# Substitutions in a minibinder against a lipocalin-like protein

The target was a lipocalin-like domain-containing protein from Oxalobacteraceae.

Target sequence: MKHLDLLRQLCRIALIAWVFLIGTNAASAADNSDIYGRWRITKVLGAADVTAMSDKQARALIGKAVVIEPNVFVFNGEKCDAPGYKRTSQDLILSFREEGHASSAKMGLPDPVTSIDAGCTHIFLKKPQVLVIHWDGFYFDAVRQR

Starting binder sequence: PKVEIYVRPPNRERPITVGYTLGDREFEIVIERVPGVPRVAARLFEVLGDRLVERGAKERPLADQVRFVFDVP

Predicted structure:
């Protein structure tokens, strides 16, 4: 009978993540021009325990484009308006385990990680020409095109 | 419109709570293994301000990956 109350206390990660994103916005000073451009999805790195697509659907995104512009984020043709691109420097484990319910072990990300909140999802800086992009519970490598 | 998720049920009996966004609507989904039987349950709540309104509840046979679909008119 009390399981719903406990569940509400333990795991509001997506809702908690939204609150935390608001609270961390003031620390960002970096220009977002480093992420603008056209990127190609190259690899599925991992997934959270709950996803909004199947493993097969995630693998089918390899080769697809992500377009990052100042006022719009486009993931395989799906638009996210007013992305904001709020930058924070976060503890790697906090960013993935506490906020994403996912393991960071396969991501190849630095610690601390630069996390960029695009509203509809998160982007993580890996290398100058490589991003890790979250989408629908999966984490992808994406490499810059041209 | 639909809320569609794919769940890897936990090895332990601990519930999972996740957020789900569909357009400008926000949901919270609670997933747990049903005690004593090989089934998994998902409950869908819509977040309306400071309230949670239950929109659906479903059970499926336990499997390595379980799909849930909720119609949310």
């Amino acid at each position: 009978m009390k399981h719903l109350d406990l569940l509400r206390q333990l795991c509001r990660i997506a809702l908690i993540a939204w609150v935390f994103l608001i609270g961390t916005n003031a620390a960002s000073a970096a220009d977002n021009s480093d992420i603008y451009g056209r990127w190609r999805i190259t690899k599925v790195l991992g997934a959270a325990d709950v996803t909004a697509m199947s493993d097969k659907q995630a693998r089918a995104l390899i080769g697809k484009a992500v377009v990052i512009e100042p006022n719009v984020f486009v993931f395989n043709g799906e638009k996210c308006d007013a992305p904001g691109y709020k930058r924070t420097s976060q503890d790697l484990i906090l960013s993935f385990r506490e906020e994403g319910h996912a393991s960071s072990a396969k991501m190849g990300l630095p610690d601390p990680v630069t996390s960029i909140d695009a509203g509809c999802t998160h982007i993580f800086l890996k290398k100058p020409q490589v991003l890790v992009i979250h989408w629908d519970g999966f984490y992808f490598d994406a490499v810059r095109q041209r | 419109p639909k809320v569609e998720i794919y769940v890897r049920p936990p090895n332990r009996e601990r519930p999972i709570t996740v957020g789900y966004t569909l357009g400008d609507r926000e949901f919270e989904i609670v997933i747990e293994r049903v005690p004593g039987v090989p089934r998994v349950a998902a409950r869908l709540f819509e977040v309306l301000g400071d309230r949670l309104v239950e929109r659906g509840a479903k059970e499926r046979p336990l499997a390595d990956q379980v799909r849930f679909v909720f119609d949310v008119p």

All structures and binding outcomes described here were computed, and none was measured.

## The first strand and the loop that follows it

The first design made the substitution P10D in a binder loop, where Pro10 had no stable contact with the target. Predicted affinity was far higher than for the starting binder, and P10D was carried forward. Asp10 made no stable contact either, but the binder shifted on the target, and its Val7 eased away from target Val50. Removing the rigid proline may have let the loop settle differently, though the contacts do not explain the gain.

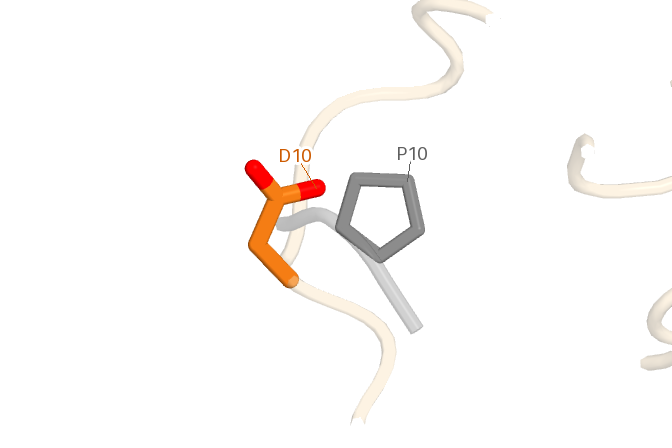
P10D, with the old binder overlaid on the new pose, the old side chain gray and the new one orange; target residues, blue in close-ups, are too distant to appear here. The close-ups each come from a single predicted structure, whose polar contacts are dashed; some don't hold up in repeat predictions, and the text doesn't count them.

The next design combined Y6I and I16K. In the binder's first strand, Tyr6 formed a backbone hydrogen bond with target Thr51 and lay against Ala52, Met53 and Ser54, while Ile16, in its second strand, touched target Asp49. The pair gave a far lower predicted affinity than the best design so far. Ile6 kept the backbone bond but otherwise met only Ser54, and Lys16 added a salt bridge to Asp49. Losing the broad aromatic ring may have outweighed the new charge pair, but the two effects were not separated.

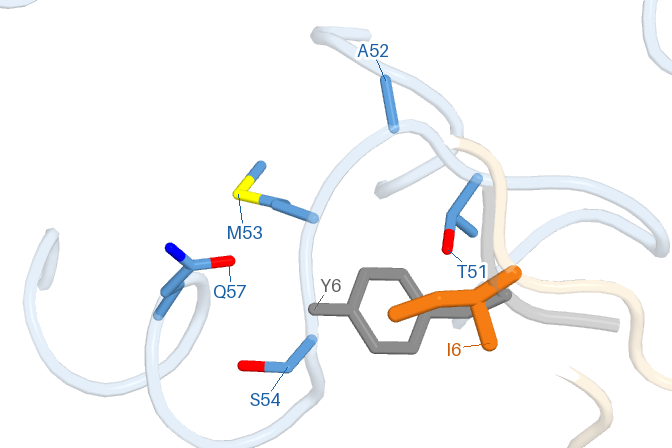
Y6I, with target Thr51, Ala52, Met53, Ser54 and Gln57.

V7D and V47W were tried together. Binder Val7 only grazed target Asp49 and Val50, and binder Val47, in the fourth strand, had no lasting target contact. Predicted affinity stayed about the same, and neither substitution was kept. Although the pose moved, Asp7 remained just as peripheral and Trp47 found no partner, which may be why such large chemical changes were tolerated.

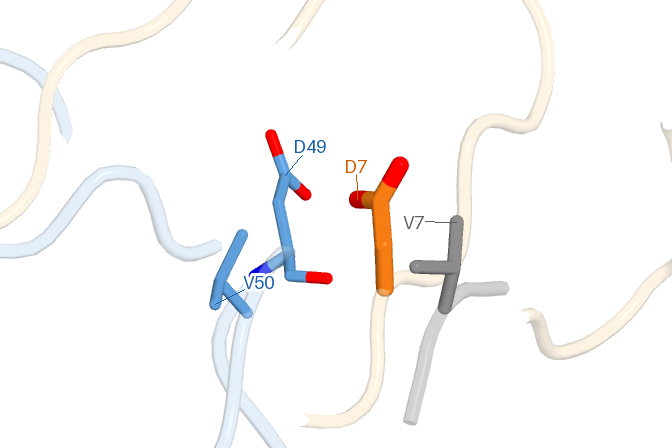
V7D, with target Asp49 and Val50.

Y6D changed only the binder tyrosine that rested on target Ala52, Met53 and Ser54. This lowered predicted affinity. Asp6 retained the backbone bond to Thr51 but none of the packing. In the shifted pose, binder Glu28 formed a salt bridge with target Arg12, and binder Val47 touched the same arginine. These additions apparently could not compensate for replacing a large ring with a short, charged side chain.

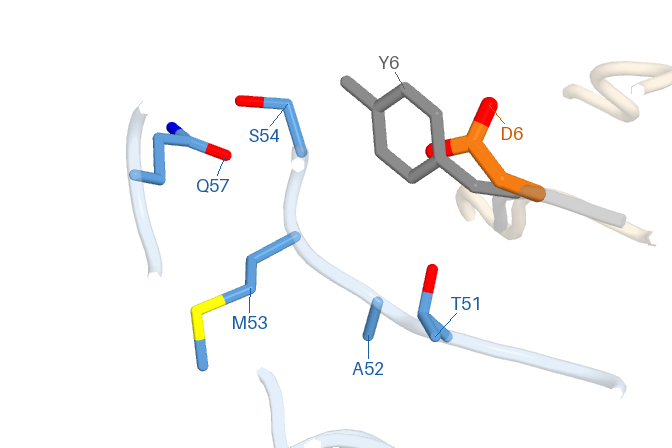
Y6D, with target Thr51 through Ser54 and Gln57.

## The margins of the binding site

Another design paired Q65I with D71P. The binder's loop residue Gln65 brushed target Asp55, whereas Asp71, in its sixth strand, made no consistent contact. Predicted affinity was higher, so both joined P10D in the best design so far. Ile65 still only skimmed Asp55, and Pro71 stayed out of the interface. The pose shifted, but the contacts offer no explanation, and neither substitution can be credited alone.

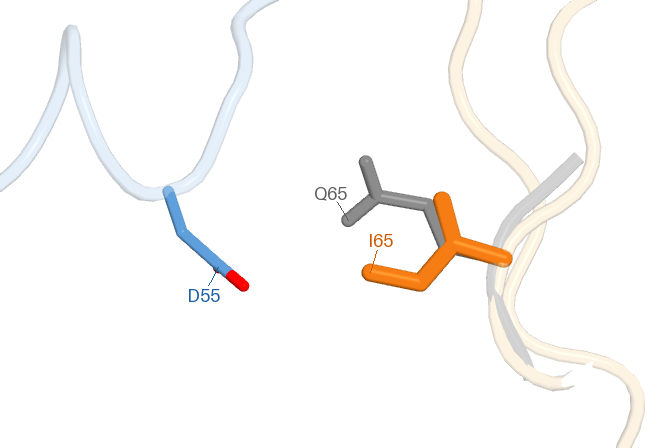
Q65I, with target Asp55.

L22V shortened a side chain in the binder's second strand that had no regular contact with the target. Predicted affinity was essentially unchanged, and Leu22 stayed. Val22 also remained unengaged despite a change in pose, so this exchange of nonpolar residues probably mattered little to the interface.

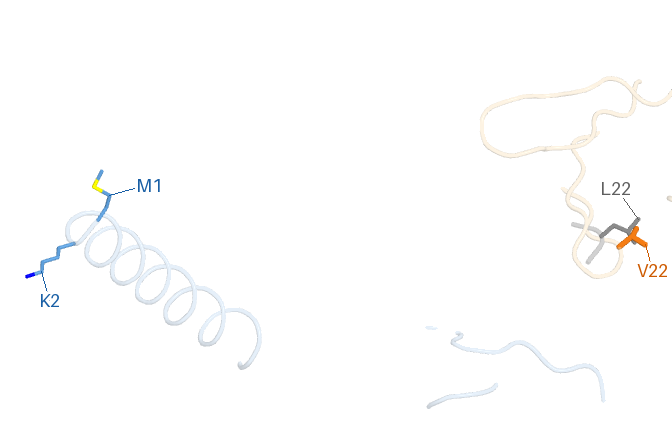
L22V, with target Met1 and Lys2.

## The strand facing target Val50 to Ser54

With Y6M, a flexible thioether side chain replaced the binder ring that covered target Ala52, Met53 and Ser54. The result was a far lower predicted affinity. Met6 preserved the backbone bond to Thr51, but its packing was confined to Met53 in the altered pose. Hydrophobic character alone seemed insufficient here, perhaps because a thin chain cannot cover the target loop as a flat ring does.

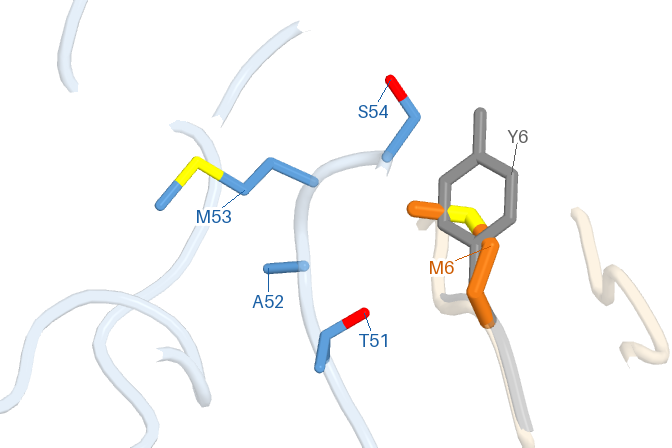
Y6M, with the old binder overlaid on the new pose beside target Thr51 through Ser54.

I5Y came with T21V. Binder Ile5 sat against target Val50, and binder Thr21, in the second strand, had no persistent contact. Predicted affinity came out lower than for the best design so far. Tyr5 still reached Val50 and Val21 gained no contact, but the binder moved and its Tyr6 lost touch with target Ala52. A bulky ring at position 5 may have disturbed its neighbor's fit, although T21V could also have contributed.

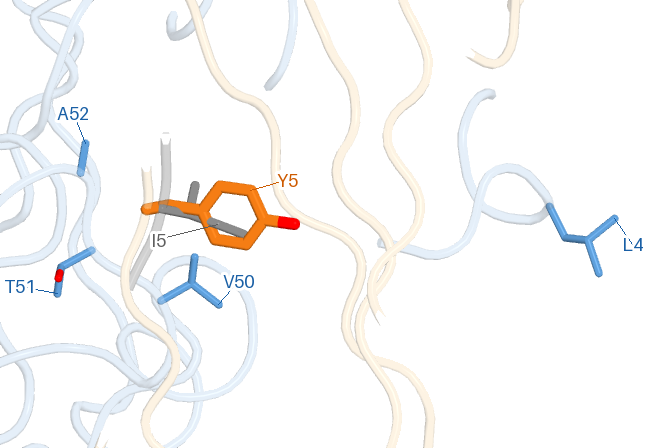
I5Y, with target Leu4, Val50, Thr51 and Ala52.

Y6H placed a smaller, more polar ring where binder Tyr6 met target Ala52, Met53 and Ser54. The design had a lower predicted affinity. His6 held the backbone bond and still touched Met53 and Ser54, but no longer Ala52. Every replacement for Tyr6 thus covered less of this loop, which suggests that the reach of the tyrosine ring mattered. Coverage does not explain, however, why methionine cost more than aspartate.

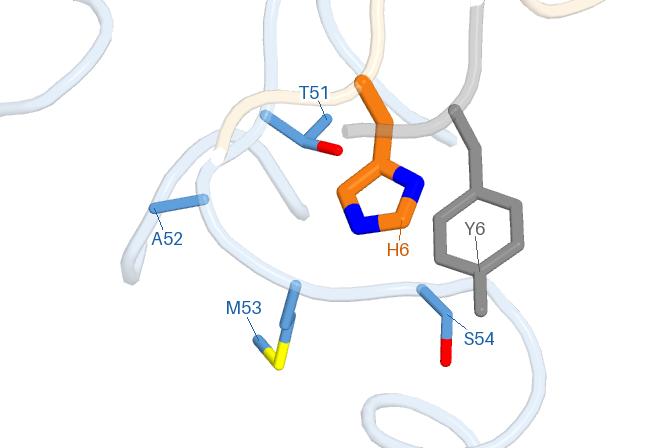
Y6H, with target Thr51, Ala52, Met53 and Ser54.

## Around target Asp49 and His101

R12I replaced the binder's Arg12, a loop residue without a settled target contact. Predicted affinity was higher, and the substitution was carried forward with P10D, Q65I and D71P. Ile12 rested against target Asp49, and in the new pose binder Asp10 no longer lay close to that residue. The gain plausibly came from added packing and from less repulsion between the two negative charges. Arginine might look the better partner for an aspartate, but it had formed no stable salt bridge.

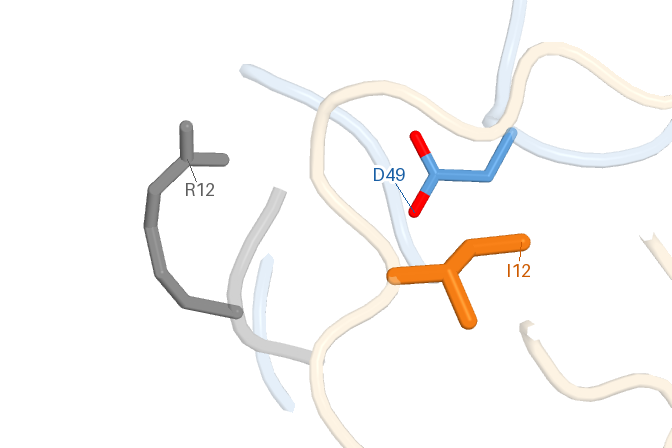
R12I, with the old binder overlaid on the new pose beside target Asp49.

The following design carried E4T and R8H. Binder Glu4 made only glancing contact with target Thr51 and Ala52. Binder Arg8 lay against target Ala47 and Asp49, shared a backbone hydrogen bond with Asp49, hydrogen-bonded to Thr51 and formed a salt bridge with Asp55. Together the substitutions lowered predicted affinity. Thr4 was as marginal as Glu4, while His8 kept only the backbone bond and packing with Asp49. Histidine is shorter than arginine and mostly uncharged, making R8H the likelier cause, though it was not tested alone.

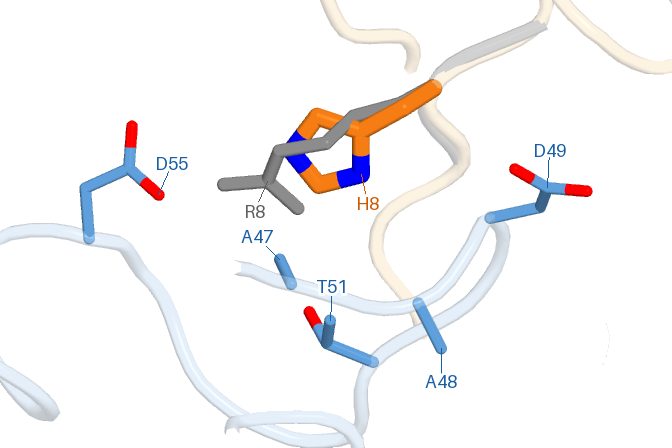
R8H, with the old binder overlaid on the new pose beside target Ala47, Ala48, Asp49, Thr51 and Asp55.

N11H and I16Q were introduced together. The binder's loop residue Asn11 lightly touched target Asp49 and Arg97, and its Ile16 by now leaned on target His101. Predicted affinity was lower. His11 grazed only Asp49, whereas Gln16 stayed against His101 and added a hydrogen bond to Asp49. That bond may not have repaid the cost of taking polar groups out of water, but the loss cannot be assigned to either substitution.

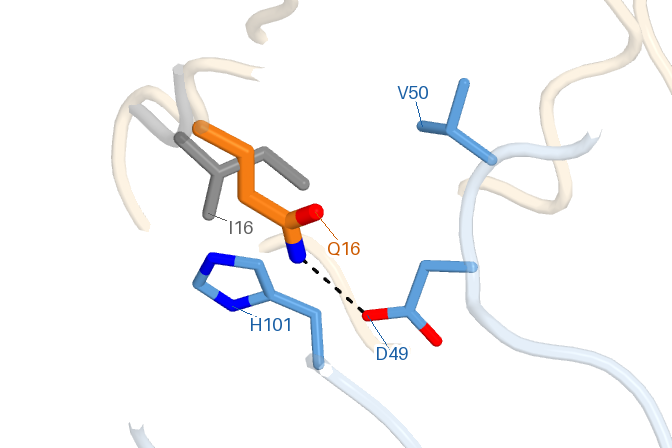
I16Q, with target Asp49, Val50 and His101.

T17S removed a methyl group from binder Thr17, a second-strand residue in faint contact with target His101. There was little difference in predicted affinity, and Thr17 was retained. Ser17 gained a hydrogen bond to His101 involving the backbone, which apparently added little at this edge of the site.

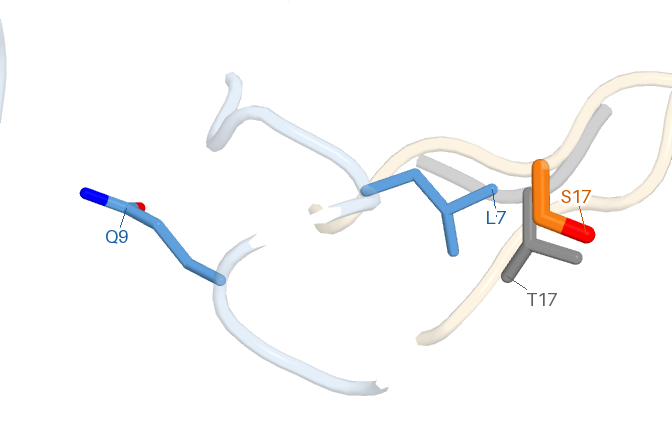
T17S, with target Leu7 and Gln9.

## The binder's sheet and target Val50

E28Q removed a negative charge from the binder's third strand, where Glu28 had no stable target partner. Predicted affinity held about level, and the substitution was set aside. Gln28 found no partner either, suggesting that this charge contributed little to the interface.

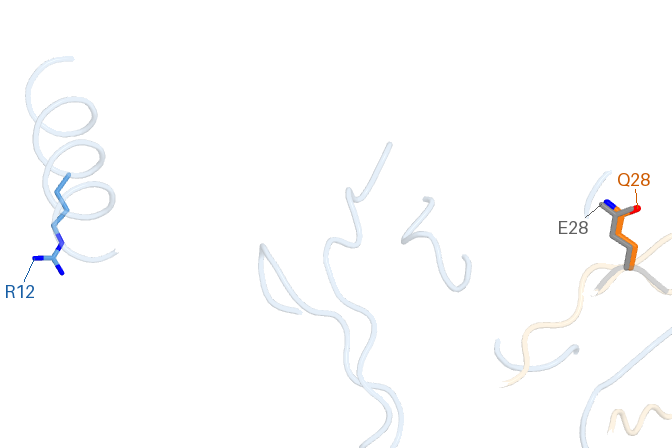
E28Q, with target Arg12.

E4D and I5V shortened adjacent side chains in the binder's first strand. Glu4 skimmed target Thr51 and Ala52, and Ile5 pressed against target Val50. The design roughly matched the best design so far in predicted affinity and was not adopted. Asp4 kept the same light contacts and Val5 still met Val50, so a smaller branched, nonpolar residue seemed adequate there.

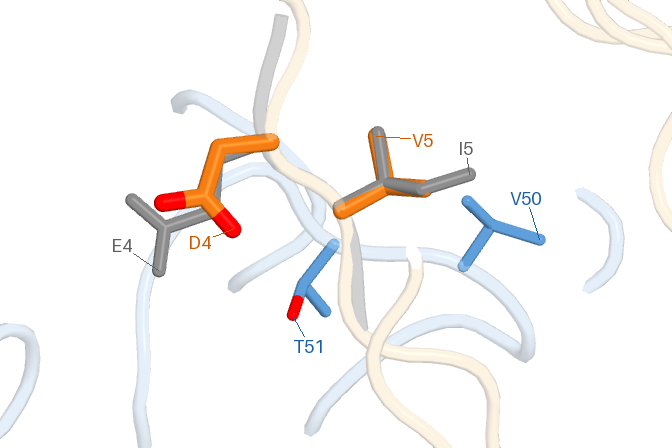
I5V and E4D, with target Val50 and Thr51.

E28K reversed the charge of binder Glu28, which lay outside the steady interface. Predicted affinity hardly moved, and Glu28 stayed. Lys28 made no lasting contact. With negative, neutral and positive residues faring alike, this position appeared indifferent to charge.

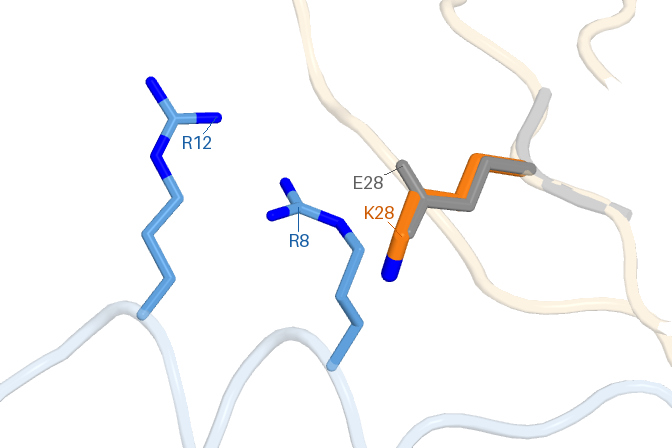
E28K, with target Arg8 and Arg12.

I5E put a carboxylate where binder Ile5 touched target Val50. Predicted affinity was far lower. Glu5 remained against Val50, but Ile31, in the binder's third strand, lost its own contact with that valine. The charge probably disrupted a small hydrophobic cluster around Val50, whose side chain offers nothing to replace the water around a carboxylate.

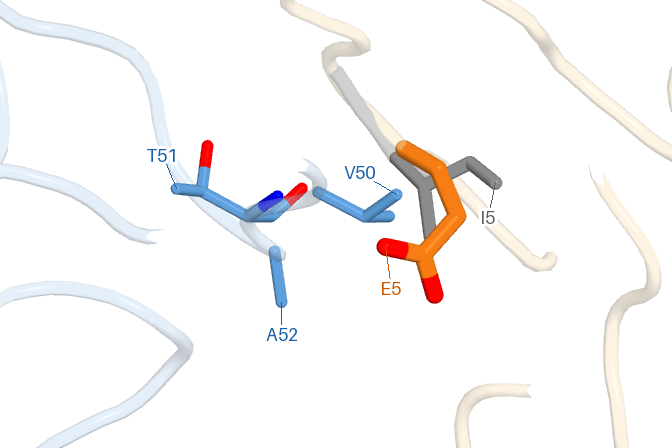
I5E, with target Val50, Thr51 and Ala52.

## The interface as a whole

The best design overall carried P10D, R12I, Q65I and D71P. Its predicted affinity was far higher than that of the starting binder, and its interface was modelled with confidence.

Final binder sequence: PKVEIYVRPDNIERPITVGYTLGDREFEIVIERVPGVPRVAARLFEVLGDRLVERGAKERPLADIVRFVFPVP

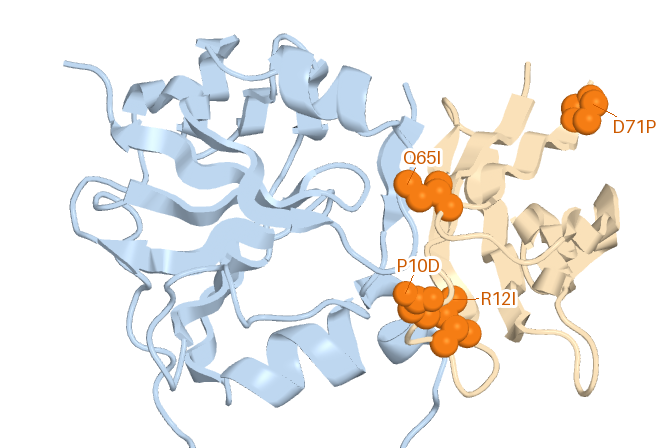
The whole final complex, with the target pale blue, the binder pale orange and the side chains that differ from the start as orange spheres.

The predictions favored a binder that ran along the target from Ala47 to Asp55, with backbone hydrogen bonds from binder positions 6 and 8 to target Thr51 and Asp49. At position 6 they favored tyrosine, whose ring covered target Ala52 to Ser54. At position 8 they favored arginine, long enough to reach target Thr51 and Asp55, although that evidence came from a paired substitution. Position 5 suited a branched, nonpolar residue such as isoleucine or valine against target Val50, which binder Val18 and Ile31 also touched.

Nearby, the preferred design set binder Ile12 against target Asp49 and binder Ile16 against target His101. The predictions also favored aspartate over proline at binder position 10, and Ile65 with Pro71 as a pair, despite little or no direct contact.

The changes to avoid, by these predictions, were a negative charge or possibly a bulky ring at binder position 5, a smaller side chain at position 6, and probably the loss of arginine at position 8. Designs with a polar residue at position 16 had lower predicted affinity even with a new bond to target Asp49, so an added salt bridge or hydrogen bond was not in itself a sign of a better design.